# Side-chain replacements in a minibinder against a DUF4142 protein

The target was the DUF4142 domain-containing protein from Aurantimonas sp. CSK15Z-1.

Target sequence: MFEIQSSKLALDKSQSSDVKKFAQHMVDDHSKAGDGLKQAVKQANDKVEVPAKLDNAHQKMLTRLQGLSGKKFDQAYWRMQRNGHDKTIALFQSYGDGGKDGPVRTFAQKTLPTLKQHREMISTMMHSS

Starting binder: MKPFKDMTKEERRELYKDALEYGGAALGEEFALAAYVILAFDDGESSEEALELMEEIAEEIRREEQ

The two are predicted to dock like this:
């Protein structure tokens, strides 16, 4: 949900073709990946819900991004995407290598190549800018 | 990256917090839920204990964003 919001915001506000290309890629890829991950999580533990306090923190991040424009928007978007991918790759790599067998570990292993591909795109496009 | 089983409790907690905060914001709530399930499933905590820890981490993130 929040990834779609931040990338749709980028599609709306950014004047950078690189940002728009990446944001469209994120919307396309993470719609499918999000559904698969949600199914794996529910299969492992059907009581899991995102806490309201975390949702509030993410909404504040989106509001800050929405308040920026031009190069400042693009820089904030790239940093958000870089930080998010780096931290998720760290978790999925670690869990895929040494976590307990189960549907979430399997999903982490299967999804990790896509996350790494996105991270390479971020690096390339941030360098080109 | 160090394998998950070789991490200390504190290293795992920071990994969870970072993923919940930045991964959830950039990638979507499903990725935050994955971090939560990893915490609950791999540490042997009950669903209730894992939820309590997730709420503590979420409150910490909320305070830092103010």
């Amino acid at each position: 949900m929040f990834e779609i919001q931040s990338s749709k915001l980028a599609l709306d506000k950014s004047q950078s073709s690189d940002v728009k290309k990446f944001a469209q890629h994120m919307v396309d890829d993470h719609s499918k990946a999000g559904d698969g991950l949600k199914q794996a999580v529910k299969q492992a533990n059907d009581k899991v819900e995102v806490p309201a306090k975390l949702d509030n923190a993410h909404q504040k991040m989106l509001t800050r991004l929405q308040g920026l424009s031009g190069k400042k928007f693009d820089q904030a978007y790239w940093r958000m995407q870089r930080n998010g991918h780096d931290k998720t790759i760290a978790l999925f790599q670690s869990y895929g290598d040494g976590g307990k067998d189960g549907p979430v570990r399997t999903f982490a292993q299967k999804t990790l190549p896509t996350l790494k591909q996105h991270r390479e795109m971020i690096s390339t496009m941030m360098h080109s800018s | 990256m160090k394998p998950f089983k070789d991490m200390t409790k504190e290293e795992r907690r920071e990994l969870y917090k970072d993923a919940l905060e930045y991964g959830g914001a950039a990638l979507g709530e499903e990725f935050a839920l994955a971090a939560y399930v990893i915490l609950a499933f791999d540490d042997g905590e009950s669903s209730e204990e894992a939820l309590e820890l997730m709420e503590e981490i979420a409150e910490e993130i909320r305070r830092e964003e103010q």

Every structure and effect described here came from comparing computed models, and none was measured.

## A19L+G24A+A58S

Binder A19 touched target L91, G24 grazed target F2 and H58, and A58 rested against target P51, K53 and L54. The variant was predicted to enhance affinity and became the current lead. L19 kept its contact, A24 settled against target H58, and S58 only brushed the target. Alanine may have steadied the first helix, although no replacement was tested alone.

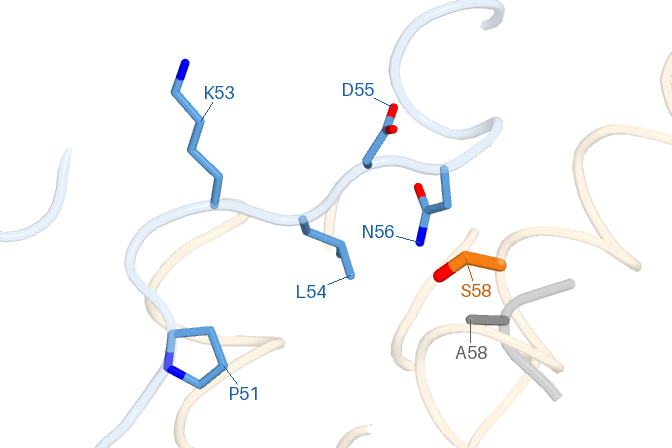
A58S near target P51, K53, L54 and D55, with the old side chain gray, the new one orange and target residues blue. In every panel, a dashed line is a polar contact in that particular model; only those that persist from model to model count as bonds in the text.

## F4G+S58N+Q66W

In the binder's opening loop, F4 lay against target L91, S94 and Y95; S58 grazed target L54 and D55, and Q66 target K60. The model suggested far looser binding than for the current lead. The binder could not be placed reliably, perhaps because glycine removed an anchoring ring and made the loop more flexible.

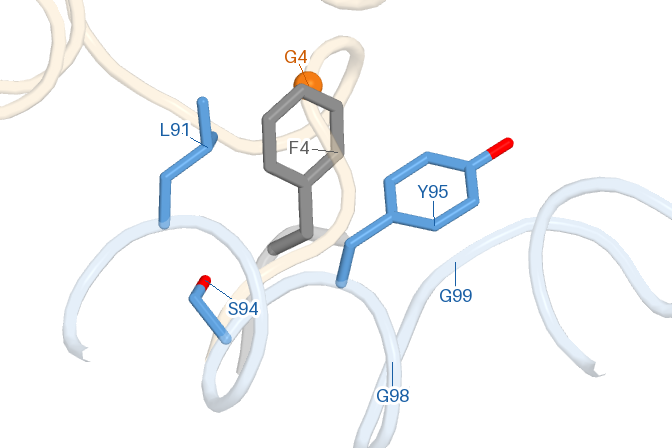
F4G overlaid on the current lead's pose, near target L91, S94 and Y95.

## F4L+E65Y

Binder F4 also hydrogen-bonded to target S94 through its backbone, while third-helix E65 touched target K60 and formed a salt bridge with target R64. This variant was predicted to bind far less strongly than the current lead. L4 retained target L91 and Y95, but the loop's hydrogen bonds to S94 disappeared, as did the salt bridge. Either loss could have outweighed the contacts gained elsewhere.

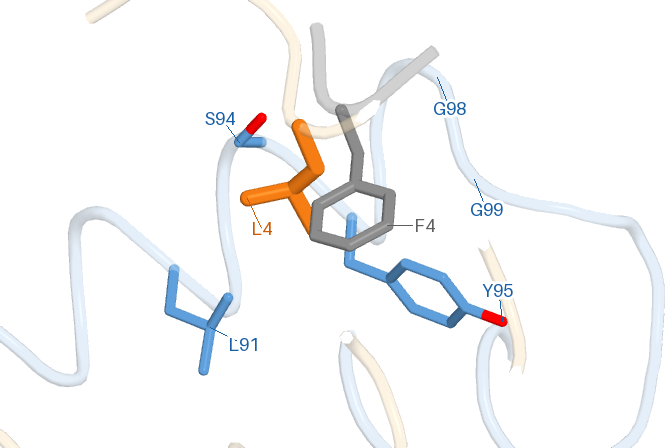
F4L beside target L91, S94 and Y95.

## D18N+L27F

In the binder's first helix, D18 formed a salt bridge with target K87, and L27 nestled among target H30, H85, T88 and L115. The pair was predicted to lower affinity sharply. No dependable complex emerged; the rigid phenylalanine ring may have fitted poorly in leucine's place.

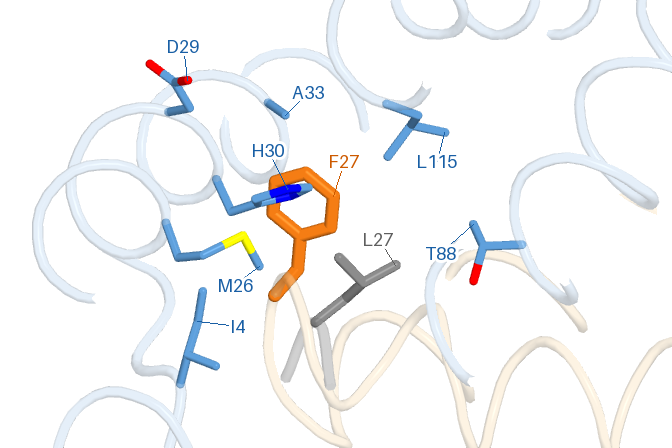
L27F overlaid on the current lead's pose, near target H30, T88 and L115.

## L27G+F41R+Q66K

Binder L27 filled the site around target H30, second-helix F41 touched target N45 and V48, and Q66 skimmed target K60. The modeled complex suggested much looser binding. G27 made little contact and K66 none that lasted. R41 formed a salt bridge with target D46 but approached the positive target K100. Lost hydrophobic burial and charge repulsion were both plausible costs.

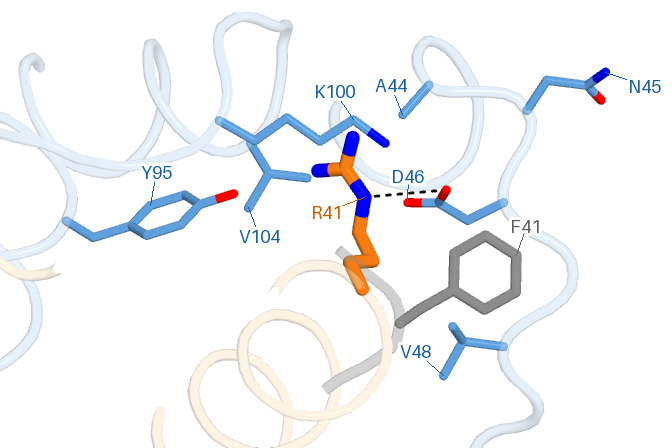
F41R among target N45, D46, V48 and K100.

## A26N+R62L

Binder A26 sat against target M80, Q81 and G84, and R62 formed a salt bridge with target D55. Predicted binding was far weaker than the current lead's. The binder's position became uncertain. Asparagine may have crowded a site suited to alanine, and leucine could not preserve the charge pair.

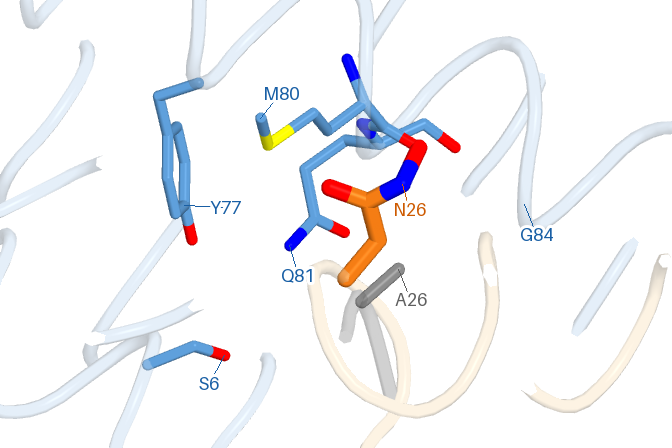
A26N near target S6, M80, Q81 and G84.

## K2Q+L20F

The backbone of binder K2 hydrogen-bonded to target S94, and first-helix L20 touched target L54. The variant was classed as lowering predicted affinity. Both interactions survived and others appeared elsewhere, so the contacts did not explain the decline.

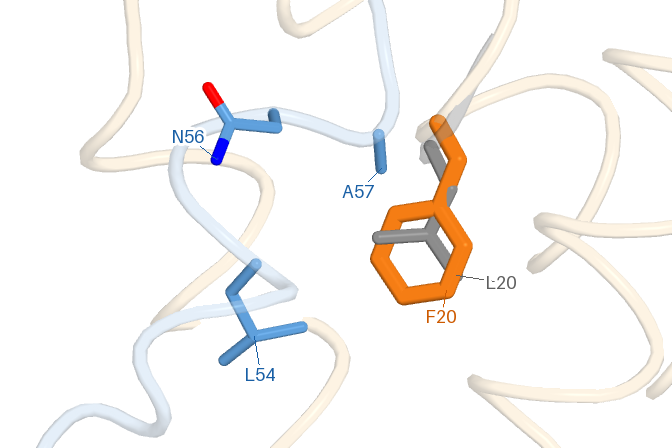
L20F beside target L54, N56 and A57.

## K5D+D18N+L39I

Binder K5 shared a backbone hydrogen bond with target G98, D18 paired with target K87, and L39 touched target L91 and Y95. The modeled complex suggested tighter binding, and this variant became the current lead.

D5 kept the backbone bond, N18 touched target K87 without a salt bridge, and I39 lost steady contact. Binder F4, M7 and L15 gained contacts with target G98, S94 and A90, respectively, so the opening loop may have seated better. Evidently the K87 salt bridge was dispensable here.

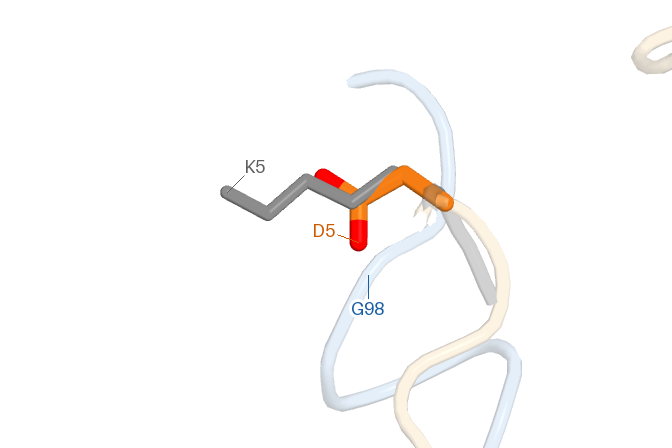
K5D beside target G98.

## M7A+I61V

Binder M7, in the opening loop, touched target S94, and third-helix I61 touched target A57. Shortening both was predicted to reduce affinity greatly. The model found no trustworthy arrangement, possibly because these side chains had supported both ends of the binder chain against the target.

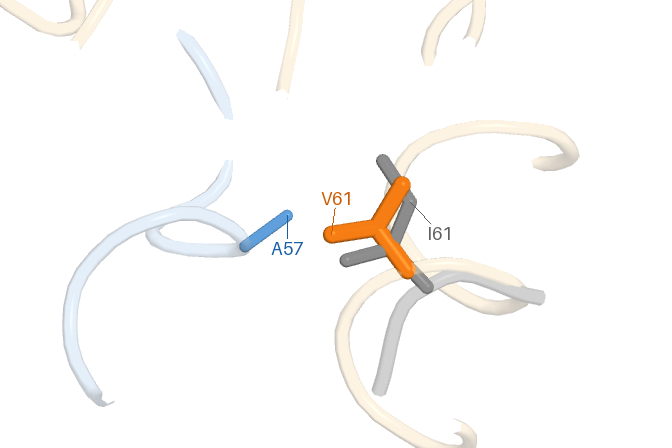
I61V overlaid on the current lead's pose, beside target A57.

## E29I+A35L+I38A

In the binder's second helix, E29 grazed target E3, L54, N56 and H58, A35 had no lasting target contact, and I38 leaned on target Y95. Modeling suggested far looser binding. The placement was unreliable; trimming I38 may have removed useful packing, or the larger L35 may have disturbed the binder's fold.

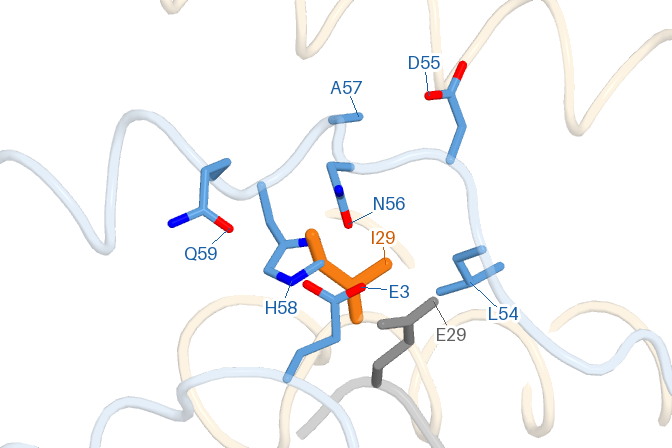
E29I overlaid on the current lead's pose, near target E3, L54 and H58.

## N18D+I39E

Binder N18 touched target K87, while I39 had no steady partner on the target. The variant was expected to bind much less strongly than the current lead. Its contacts could not be assigned. Because earlier leads had accommodated D18, the likelier problem was charge at the previously hydrophobic position 39.

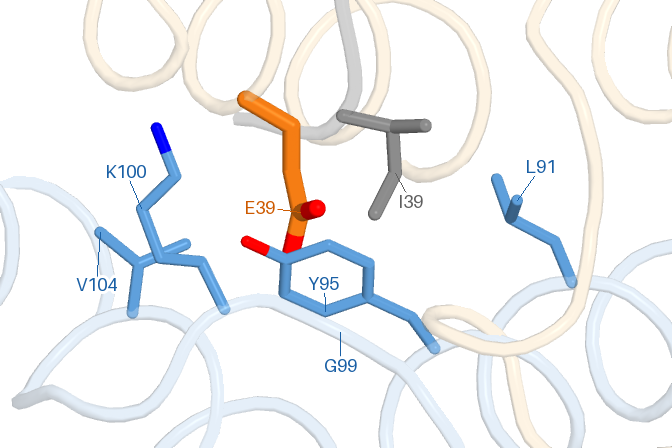
I39E overlaid on the current lead's pose, near target L91, Y95 and V104.

## L20F+E65Q

Binder L20 now only brushed target H58, while E65 touched target K60 and paired with target R64. The variant was predicted to raise affinity and became the current lead. F20 reached target L54, and Q65 gave up the salt bridge for glancing contacts. Hydrophobic packing may have helped, but L20F had fared worse alongside K2Q, so any benefit seemed to depend on the surrounding sequence.

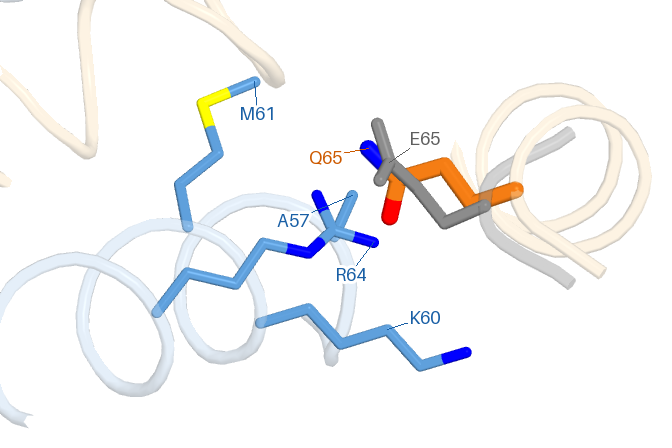
E65Q near target A57, K60, M61 and R64.

## A25L+E30D

Binder A25 was tucked against target H58, M61 and M80, its backbone hydrogen-bonded to target S6; E30 lay against target G34. The model pointed to a large loss of binding. No credible complex resulted. Leucine probably overfilled the snug site, although the shorter aspartate could also have contributed.

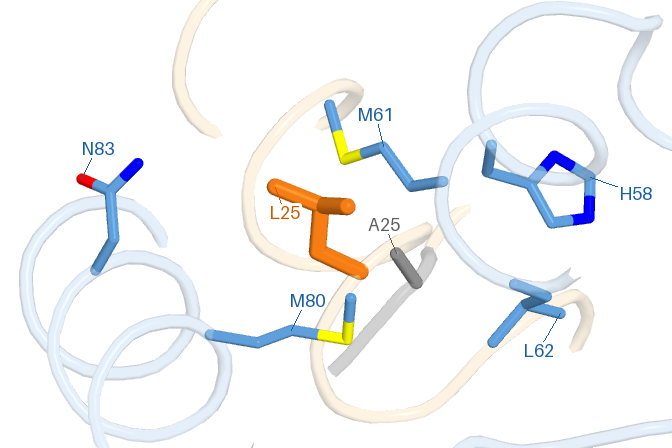
A25L overlaid on the current lead's pose, near target H58, M61 and M80.

## E21D+F31K

Binder E21 touched target M61, and second-helix F31 sat among target H30, A33, T88 and F92. Computed binding was much weaker than the current lead's. The binding geometry was unresolved, plausibly because burying a charged lysine in place of an aromatic ring was costly.

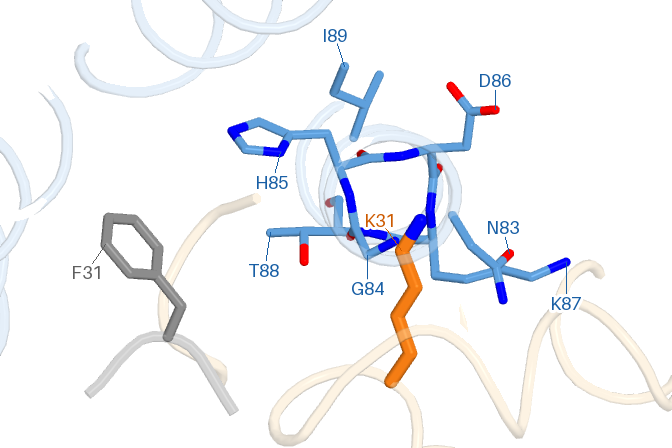
F31K overlaid on the current lead's pose, with target H85, K87 and T88.

## N18D+Y36F+F41Y

Binder N18 touched target K87, Y36 hydrogen-bonded to the backbone of target E49 and met target P51, and F41 contacted target A44, N45 and K100. The combination was predicted to lower affinity. D18 restored the salt bridge and Y41 hydrogen-bonded to target N45, but F36 lost steady contact. Removing the hydroxyl at position 36 may have outweighed both gains.

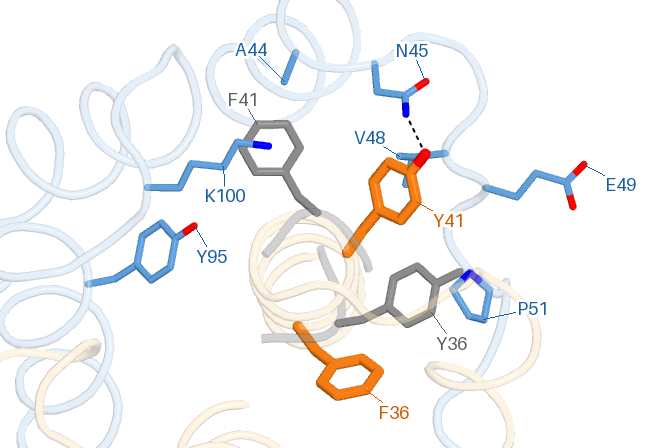
F41Y and Y36F near target N45, V48, E49 and P51.

## L19A+L27F+E30L

Binder L19 touched target T88 and L91, L27 met target H30, H85 and T88, and E30 met target G34. The modeled complex suggested far looser binding. F27 reached more target residues, yet A19 lost target T88, L30 lost steady contact, and binder A26 lost target M80. The ring may have displaced its neighbors, although its effect was never isolated.

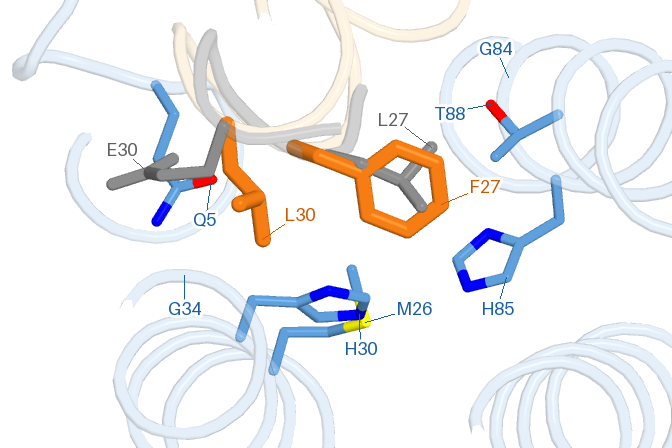
L27F and E30L near target M26, H30, G34 and T88.

## The resulting design

The best design carried K5D+D18N+A19L+L20F+G24A+L39I+A58S+E65Q. Its interface was modeled with confidence, and its predicted binding was far better than the starting binder's.

Final sequence: MKPFDDMTKEERRELYKNLFEYGAAALGEEFALAAYVIIAFDDGESSEEALELMEEISEEIRREQQ

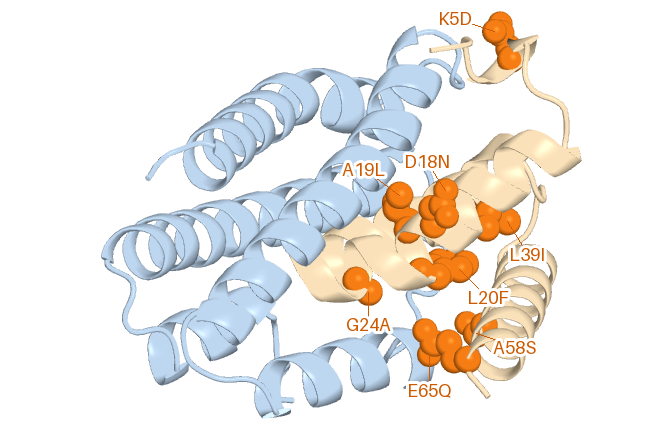
The final complex, with the target pale blue, the binder pale orange and replaced side chains as orange spheres.

## What the target wanted from a binder

Because replacements always came in groups, individual preferences remained inferences. The predictions favored small residues at binder positions 24 to 26, against target H58, M80 and Q81, followed by leucine at 27 and phenylalanine at 31, near target H30 and T88. Around this center they favored hydrophobic binder residues at 19, 20, 38, 39 and 61, tyrosine at 36 for its hydrogen bond, and an opening loop with F4 and M7 lying along target S94 to G98.

They disfavored variants with extra bulk at binder positions 25 to 27, glycine at 4 or 27, or charge at 31 or 39. An added salt bridge or wider contact did not guarantee better predicted binding when existing interactions were lost.